Researcher: How does a nanobody grip a surface where acidic side chains crowd around aromatic ones? That is the problem posed by this site on an SMI1/KNR4 family protein from Pseudomonadota.

The target sequence is MWKSLVEGLGKECRFETQANNSEIAVAEAKLNVVLPDALKACLLESNGIFGEYDLGLVWSIERIISTNIEFRESTEFSELYMPFDSMLFFADAGNGDQFFFPLQSSKVRRNDVFVWSHEDDSRNWVAPSMQKYIEWWVSGKINV

The starting nanobody is EVQLVESGGGLVQAGGSLRLSCVASGITKLSEHLAWYRQPPGNERDWVATIMLSNTYYADSVKGRFTVSRDNAKNTLYLQMNSLEPEDTATYYCWDRLRKIWGQGTLVTVSS

In silico complex, binder last:
Amino acid sequence: MWKSLVEGLGKECRFETQANNSEIAVAEAKLNVVLPDALKACLLESNGIFGEYDLGLVWSIERIISTNIEFRESTEFSELYMPFDSMLFFADAGNGDQFFFPLQSSKVRRNDVFVWSHEDDSRNWVAPSMQKYIEWWVSGKINV
Amino acid sequence: EVQLVESGGGLVQAGGSLRLSCVASGITKLSEHLAWYRQPPGNERDWVATIMLSNTYYADSVKGRFTVSRDNAKNTLYLQMNSLEPEDTATYYCWDRLRKIWGQGTLVTVSS
Repeated sequence: MWKSLVEGLGKECRFETQANNSEIAVAEAKLNVVLPDALKACLLESNGIFGEYDLGLVWSIERIISTNIEFRESTEFSELYMPFDSMLFFADAGNGDQFFFPLQSSKVRRNDVFVWSHEDDSRNWVAPSMQKYIEWWVSGKINV
Repeated sequence: EVQLVESGGGLVQAGGSLRLSCVASGITKLSEHLAWYRQPPGNERDWVATIMLSNTYYADSVKGRFTVSRDNAKNTLYLQMNSLEPEDTATYYCWDRLRKIWGQGTLVTVSS
């Protein structure tokens, strides 16, 4: 479903060997989060989906773990930006901006995708679901 | 007190390469958010590349040709520029986002 969605959009993307349920459970434990069903399903088809020059259309589970921890634990970033603990980053725009699902009580409770701006710390809505995020980002309708 | 000093600019033929350096002084470690910008003659300063935490990001015009990196032991940010084009002609600046300081700039001229 997710691989065929991306292939059907006509964009050159690189897929990887799928993640498994054990790796997802490790990520949920390390991040203290319940991953949204769409993200889990995507990772179980391909452990990340990458555009030209390693653009993370959807990051690998390893990068999801490392990036969320880095943002949450950076003391230098805490002096510059609002806290990141209510956000689950999963992709990047290639310019430093990061896409995320909002968290409530350690769980993604809505399908909406937002973008974080590295330049001004803004947190703006970009899509009503991960499927629409992929469709709109690949077609150029999301502007970051 | 804290200063960023760029070097490595100069004249190069189209298709050539240059490596720019940005040395930070007056600090114990490099900031976790550093960038390169460039100002073409008669134009505004444009973003080129960023190194932020463990990841790098590039403007579309330089992807695949430029590489940003850092050497924490030397407090130095680098920009490796390959396959240079005349449109890359500019003064290149390093930017420390956390400290909000600019370097003085280094001129790169790419001749056709």

Modeller: Every structure and outcome here is predicted, not measured. Numbering is sequential along each chain. Changes are always in the binder, and the partners they touch are target residues. Each step is compared with the parent, the best design so far.

Researcher: Take E32H, M52W and N55K. E32 in CDR1 meets E76. In CDR2, M52 rests against F77, G96, W116 and H118, and N55 hydrogen-bonds to R63.

Modeller: The calculation strongly disfavors them and yields no reliable pose. Tryptophan may overfill methionine's space, and lysine may repel R63.

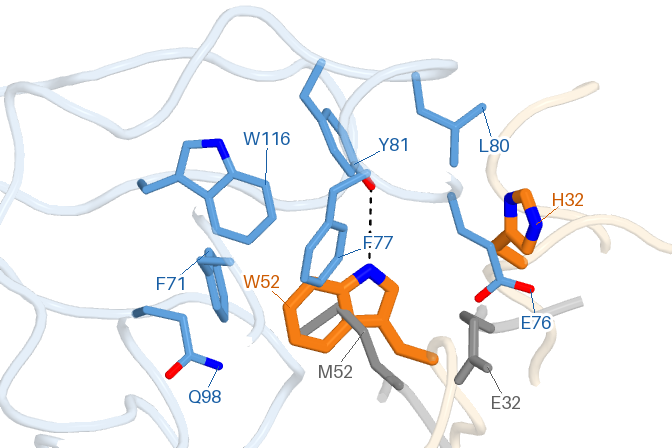
M52W and E32H near target E76, F77 and W116, with old side chains gray, new ones orange and target residues blue. Here and below, any dashes link polar atoms that lie close in one sampled model; some don't hold up in repeat predictions, and the text doesn't count them.

Researcher: What about L53N, S54N and L98W? L53 lies against E70, F71 and F77, S54 hydrogen-bonds to E70, and L98 in CDR3 touches E76 and L80.

Modeller: A large predicted loss, with the pose uncertain. Polar asparagine may be a poor substitute for leucine against two aromatic rings.

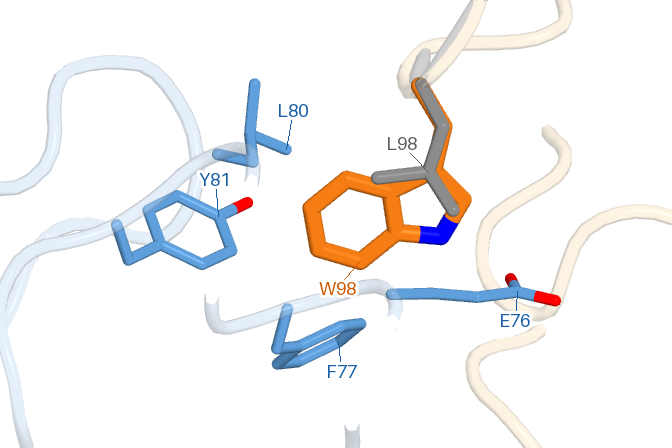
L98W overlaid on the parent's pose, near target E76, F77 and L80.

Researcher: And S31G, E32D and R97K? S31 grazes E76, E32 bonds to it through the backbone despite their like charges, and R97 touches L80 and bonds to E119's backbone.

Modeller: This ranks better and becomes the parent. D32 adds a hydrogen bond to S74 and contact with F77, while K97 adds packing against Y81 and E119. Binder K29 and H33 lose contacts. The shorter side chains may fit more snugly, though the credit cannot be divided.

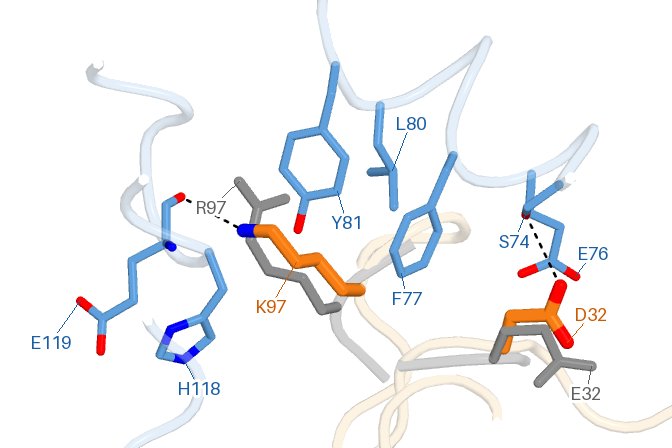
R97K and E32D near target S74, E76, F77 and E119.

Researcher: Consider Y57F, K97R and L98F. Y57 in CDR2 hydrogen-bonds to R63 and Q98 and covers D92 and G94 to G96. K97 touches L80, Y81 and E119; L98 touches E76, E79 and L80.

Modeller: It is a much poorer predicted binder. F57 keeps the packing but, lacking a hydroxyl, loses both hydrogen bonds, a plausible cost. R97 also packs less, and F98 leaves L80.

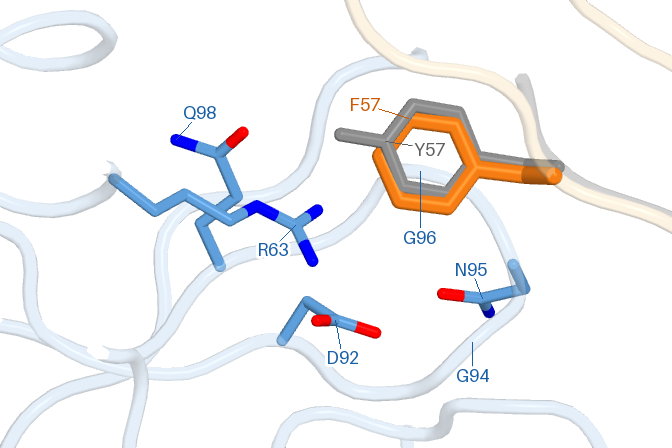
Y57F near target R63, D92 and Q98.

Researcher: How do T28E and L30T fare in CDR1? T28 has no consistent partner, and L30 only brushes E76.

Modeller: They give a predicted gain and are carried forward. Neither new residue holds on to the target, so the contacts do not explain it.

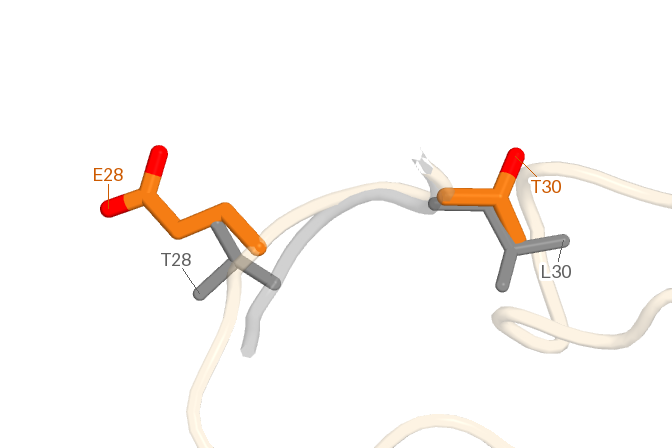
L30T and T28E, with no target residue close enough to draw.

Researcher: Now N55Y, Y57L and R99K. N55 and Y57 both bond to R63, and R99 in CDR3 forms a salt bridge with E76.

Modeller: The result is far inferior by the score, without a trustworthy pose. Leucine has neither tyrosine's flat ring nor its hydroxyl, and Y55 may crowd R63.

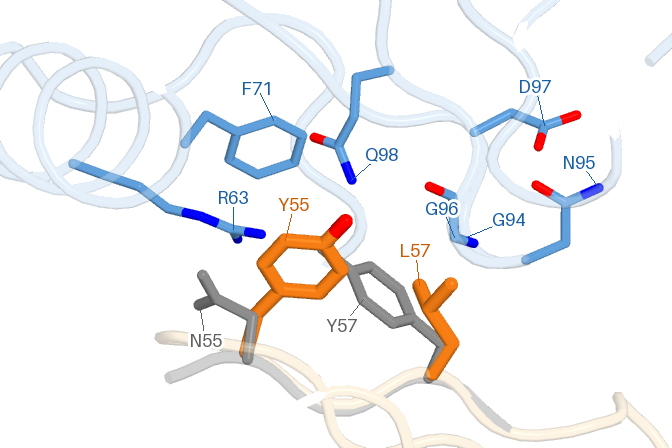
Y57L and N55Y overlaid on the parent's pose, near target R63, N95 and Q98.

Researcher: What of L34M, M52L and N55S? L34 in CDR1 has no regular partner, M52 sits against F77, G96, W116 and H118, and N55 bonds to R63.

Modeller: The calculation favors this set, making it the parent. L52 and S55 keep those partners, and M34 gains none. Binder H33 picks up F77 and Y81 and binder L53 reaches S74, although Y57 lets go of Q98. More compact side chains may let the loops settle closer.

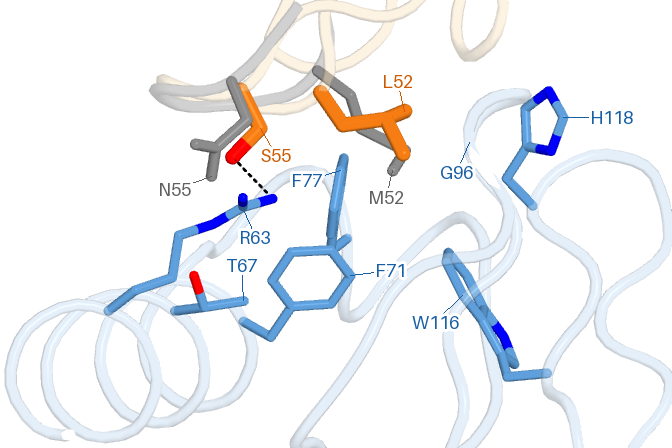
M52L and N55S near target R63, F77, W116 and H118.

Researcher: Suppose D32L, L53F and S55D. D32 bonds to S74 and E76, L53 touches E70, F71, S74 and F77, and S55 bonds to R63.

Modeller: That ranks far worse, and its placement is unresolved. Leucine's side chain cannot bond to S74, and phenylalanine may be too bulky. Any attraction between D55 and R63 appears insufficient.

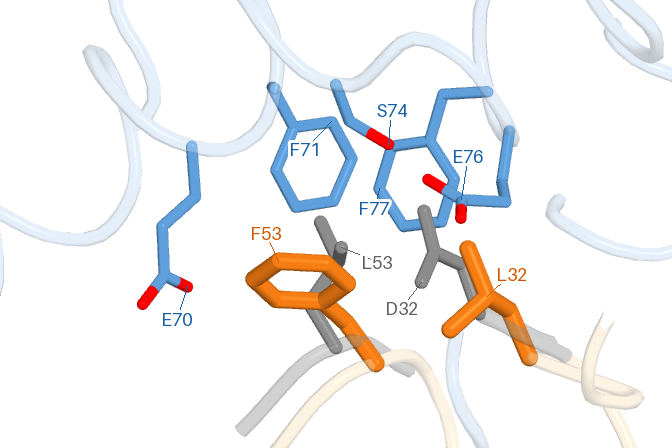
L53F and D32L near target F71, S74 and F77.

Researcher: And D32L with I27E and Y58V? D32 holds S74, E76 and F77, I27 in CDR1 has no lasting partner, and Y58 in CDR2 skims G94.

Modeller: The predicted loss is large. L32 retains E76 but loses S74 and F77, and binder R99's salt bridge disappears. E27 and V58 add no contacts. Aspartate's hydrogen bond may be worth more than relief from its repulsion with E76.

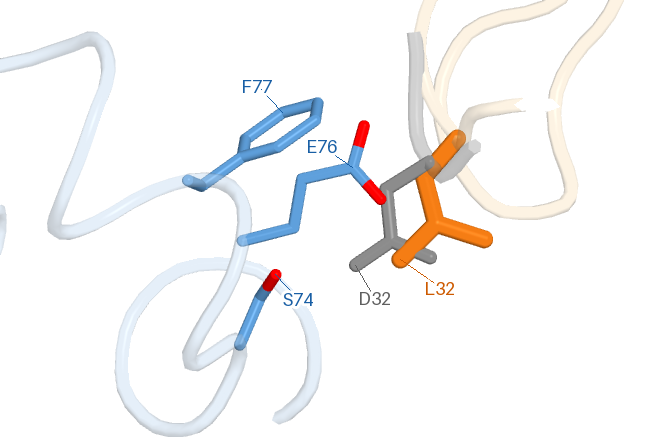
D32L near target S74, E76 and F77.

Researcher: Take L53I, K97R and L98R. L53 touches S74, E70 and the aromatic pair, K97 now has a salt bridge with E119, and L98 lies against E76 and L80.

Modeller: This is a poorer predicted binder. I53 loses S74, R97 loses the salt bridge, and R98 trades L80 for a bridge to E79. Binder S55 also releases R63. The new charge pair apparently cannot repay those losses.

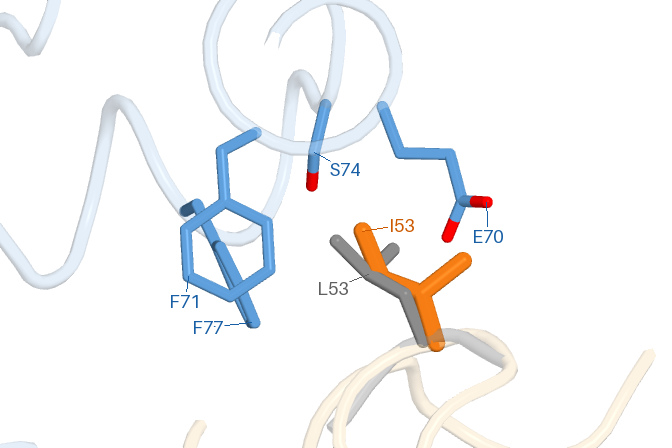
L53I near target E70, F71, S74 and F77.

Researcher: How about S54E, S55N and K97R? The serines bond to E70 and R63 respectively, and K97 pairs with E119.

Modeller: They are heavily disfavored by the calculation. N55 keeps R63, but E54 hardly reaches E70, probably because the acids repel. R97 again misses the salt bridge, suggesting that geometry matters as well as charge.

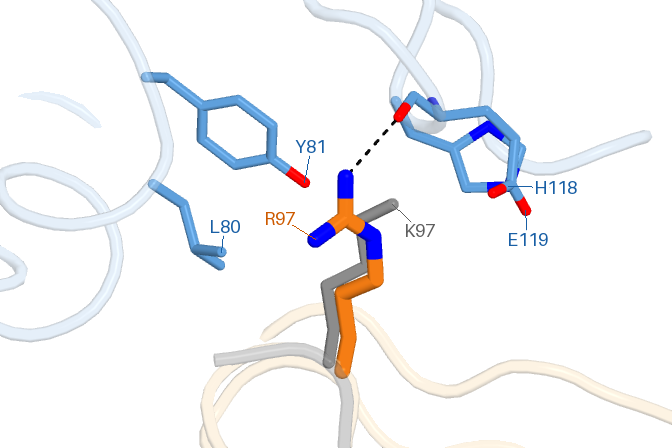
K97R near target L80, Y81 and E119.

Researcher: Then S54P and Y58L, where S54 bonds to E70 and Y58 skims G94?

Modeller: The pair ranks much worse. P54 touches S66, T67 and E70 but cannot donate a hydrogen bond, and L58 still skims G94. Binder L52 loses H118 and L53 loses F71, so proline may distort the loop.

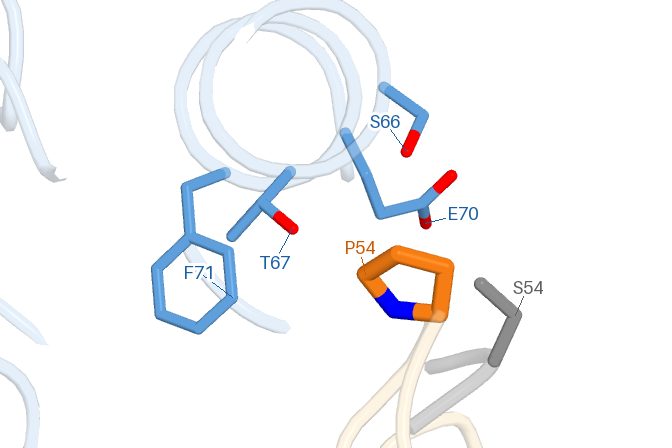
S54P near target S66, T67 and E70.

Researcher: What about K97L and L98W? K97 engages L80 and E119, and L98 touches E76 and L80.

Modeller: By the score, this is greatly inferior. W98 adds E79, but L97 keeps only L80. Extra hydrophobic surface seems a poor exchange for the bonds to E119.

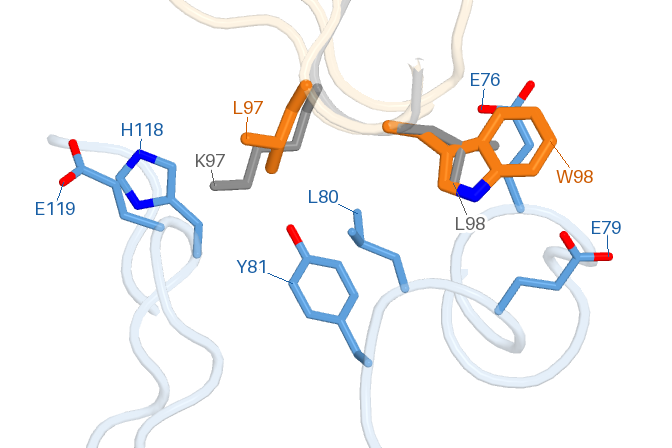
L98W and K97L near target E76, E79, L80 and E119.

Researcher: Consider G31Q, D32T and L98I. G31 grazes E76, D32 holds S74, E76 and F77, and L98 rests on E76 and L80.

Modeller: They bring a large predicted loss. Q31 still grazes E76 and I98 adds F77. T32 gains a hydrogen bond to E76 but gives up S74 and F77, as leucine did, which may be the cost.

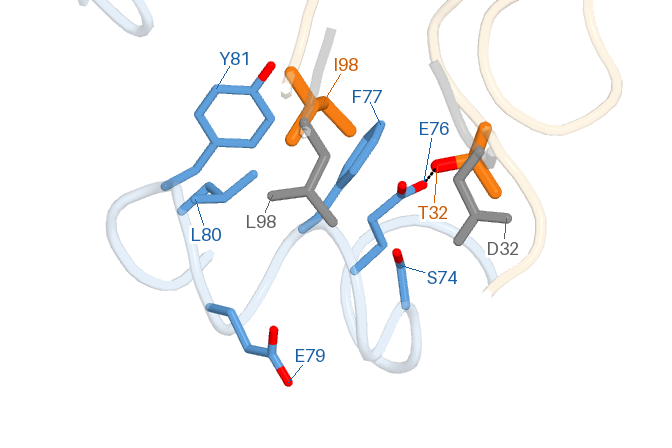
D32T and L98I near target S74, E76, F77 and L80.

Researcher: And L52G with S54A? L52 fills the space by F77, G96, W116 and H118, and S54 bonds to E70.

Modeller: The design ranks far worse, with no dependable pose. Glycine presumably leaves a cavity, and alanine lacks the hydroxyl for E70.

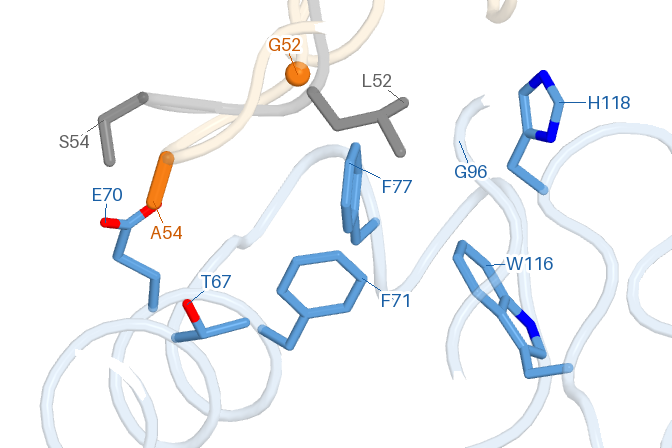
L52G and S54A overlaid on the parent's pose, near target E70, F77 and W116.

Researcher: Which design comes out on top?

Modeller: The one carrying T28E, L30T, S31G, E32D, L34M, M52L, N55S and R97K. It is a far better predicted binder than the start, with a confidently modelled interface.

Its sequence is EVQLVESGGGLVQAGGSLRLSCVASGIEKTGDHMAWYRQPPGNERDWVATILLSSTYYADSVKGRFTVSRDNAKNTLYLQMNSLEPEDTATYYCWDKLRKIWGQGTLVTVSS

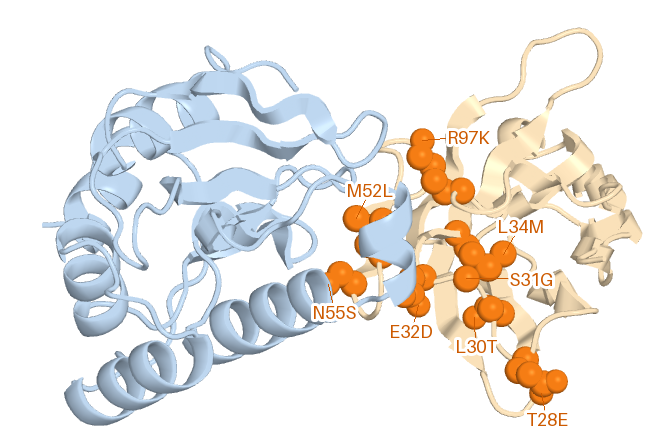
The final complex, with the target pale blue, the binder pale orange and side chains that differ from the start as orange spheres.

Researcher: So what does this target want?

Modeller: The predictions favor medium-sized hydrophobic side chains surrounded by well-placed polar ones. Binder leucines at 52 and 53 cover the target's aromatic patch around F71, F77 and W116, and another at 98 covers L80. Binder hydroxyls supply hydrogen bonds: S54 to E70, and S55 and Y57 to R63. Binder D32 bonds to S74 and H33 to Y81, while K97 and R99 pair with target E119 and E76.

The predictions argue against enlarging the leucines to aromatics, emptying position 52, removing the hydroxyls, facing E70 with an acid, or replacing D32 or K97. Since changes always come in groups, these single-position preferences remain inferences.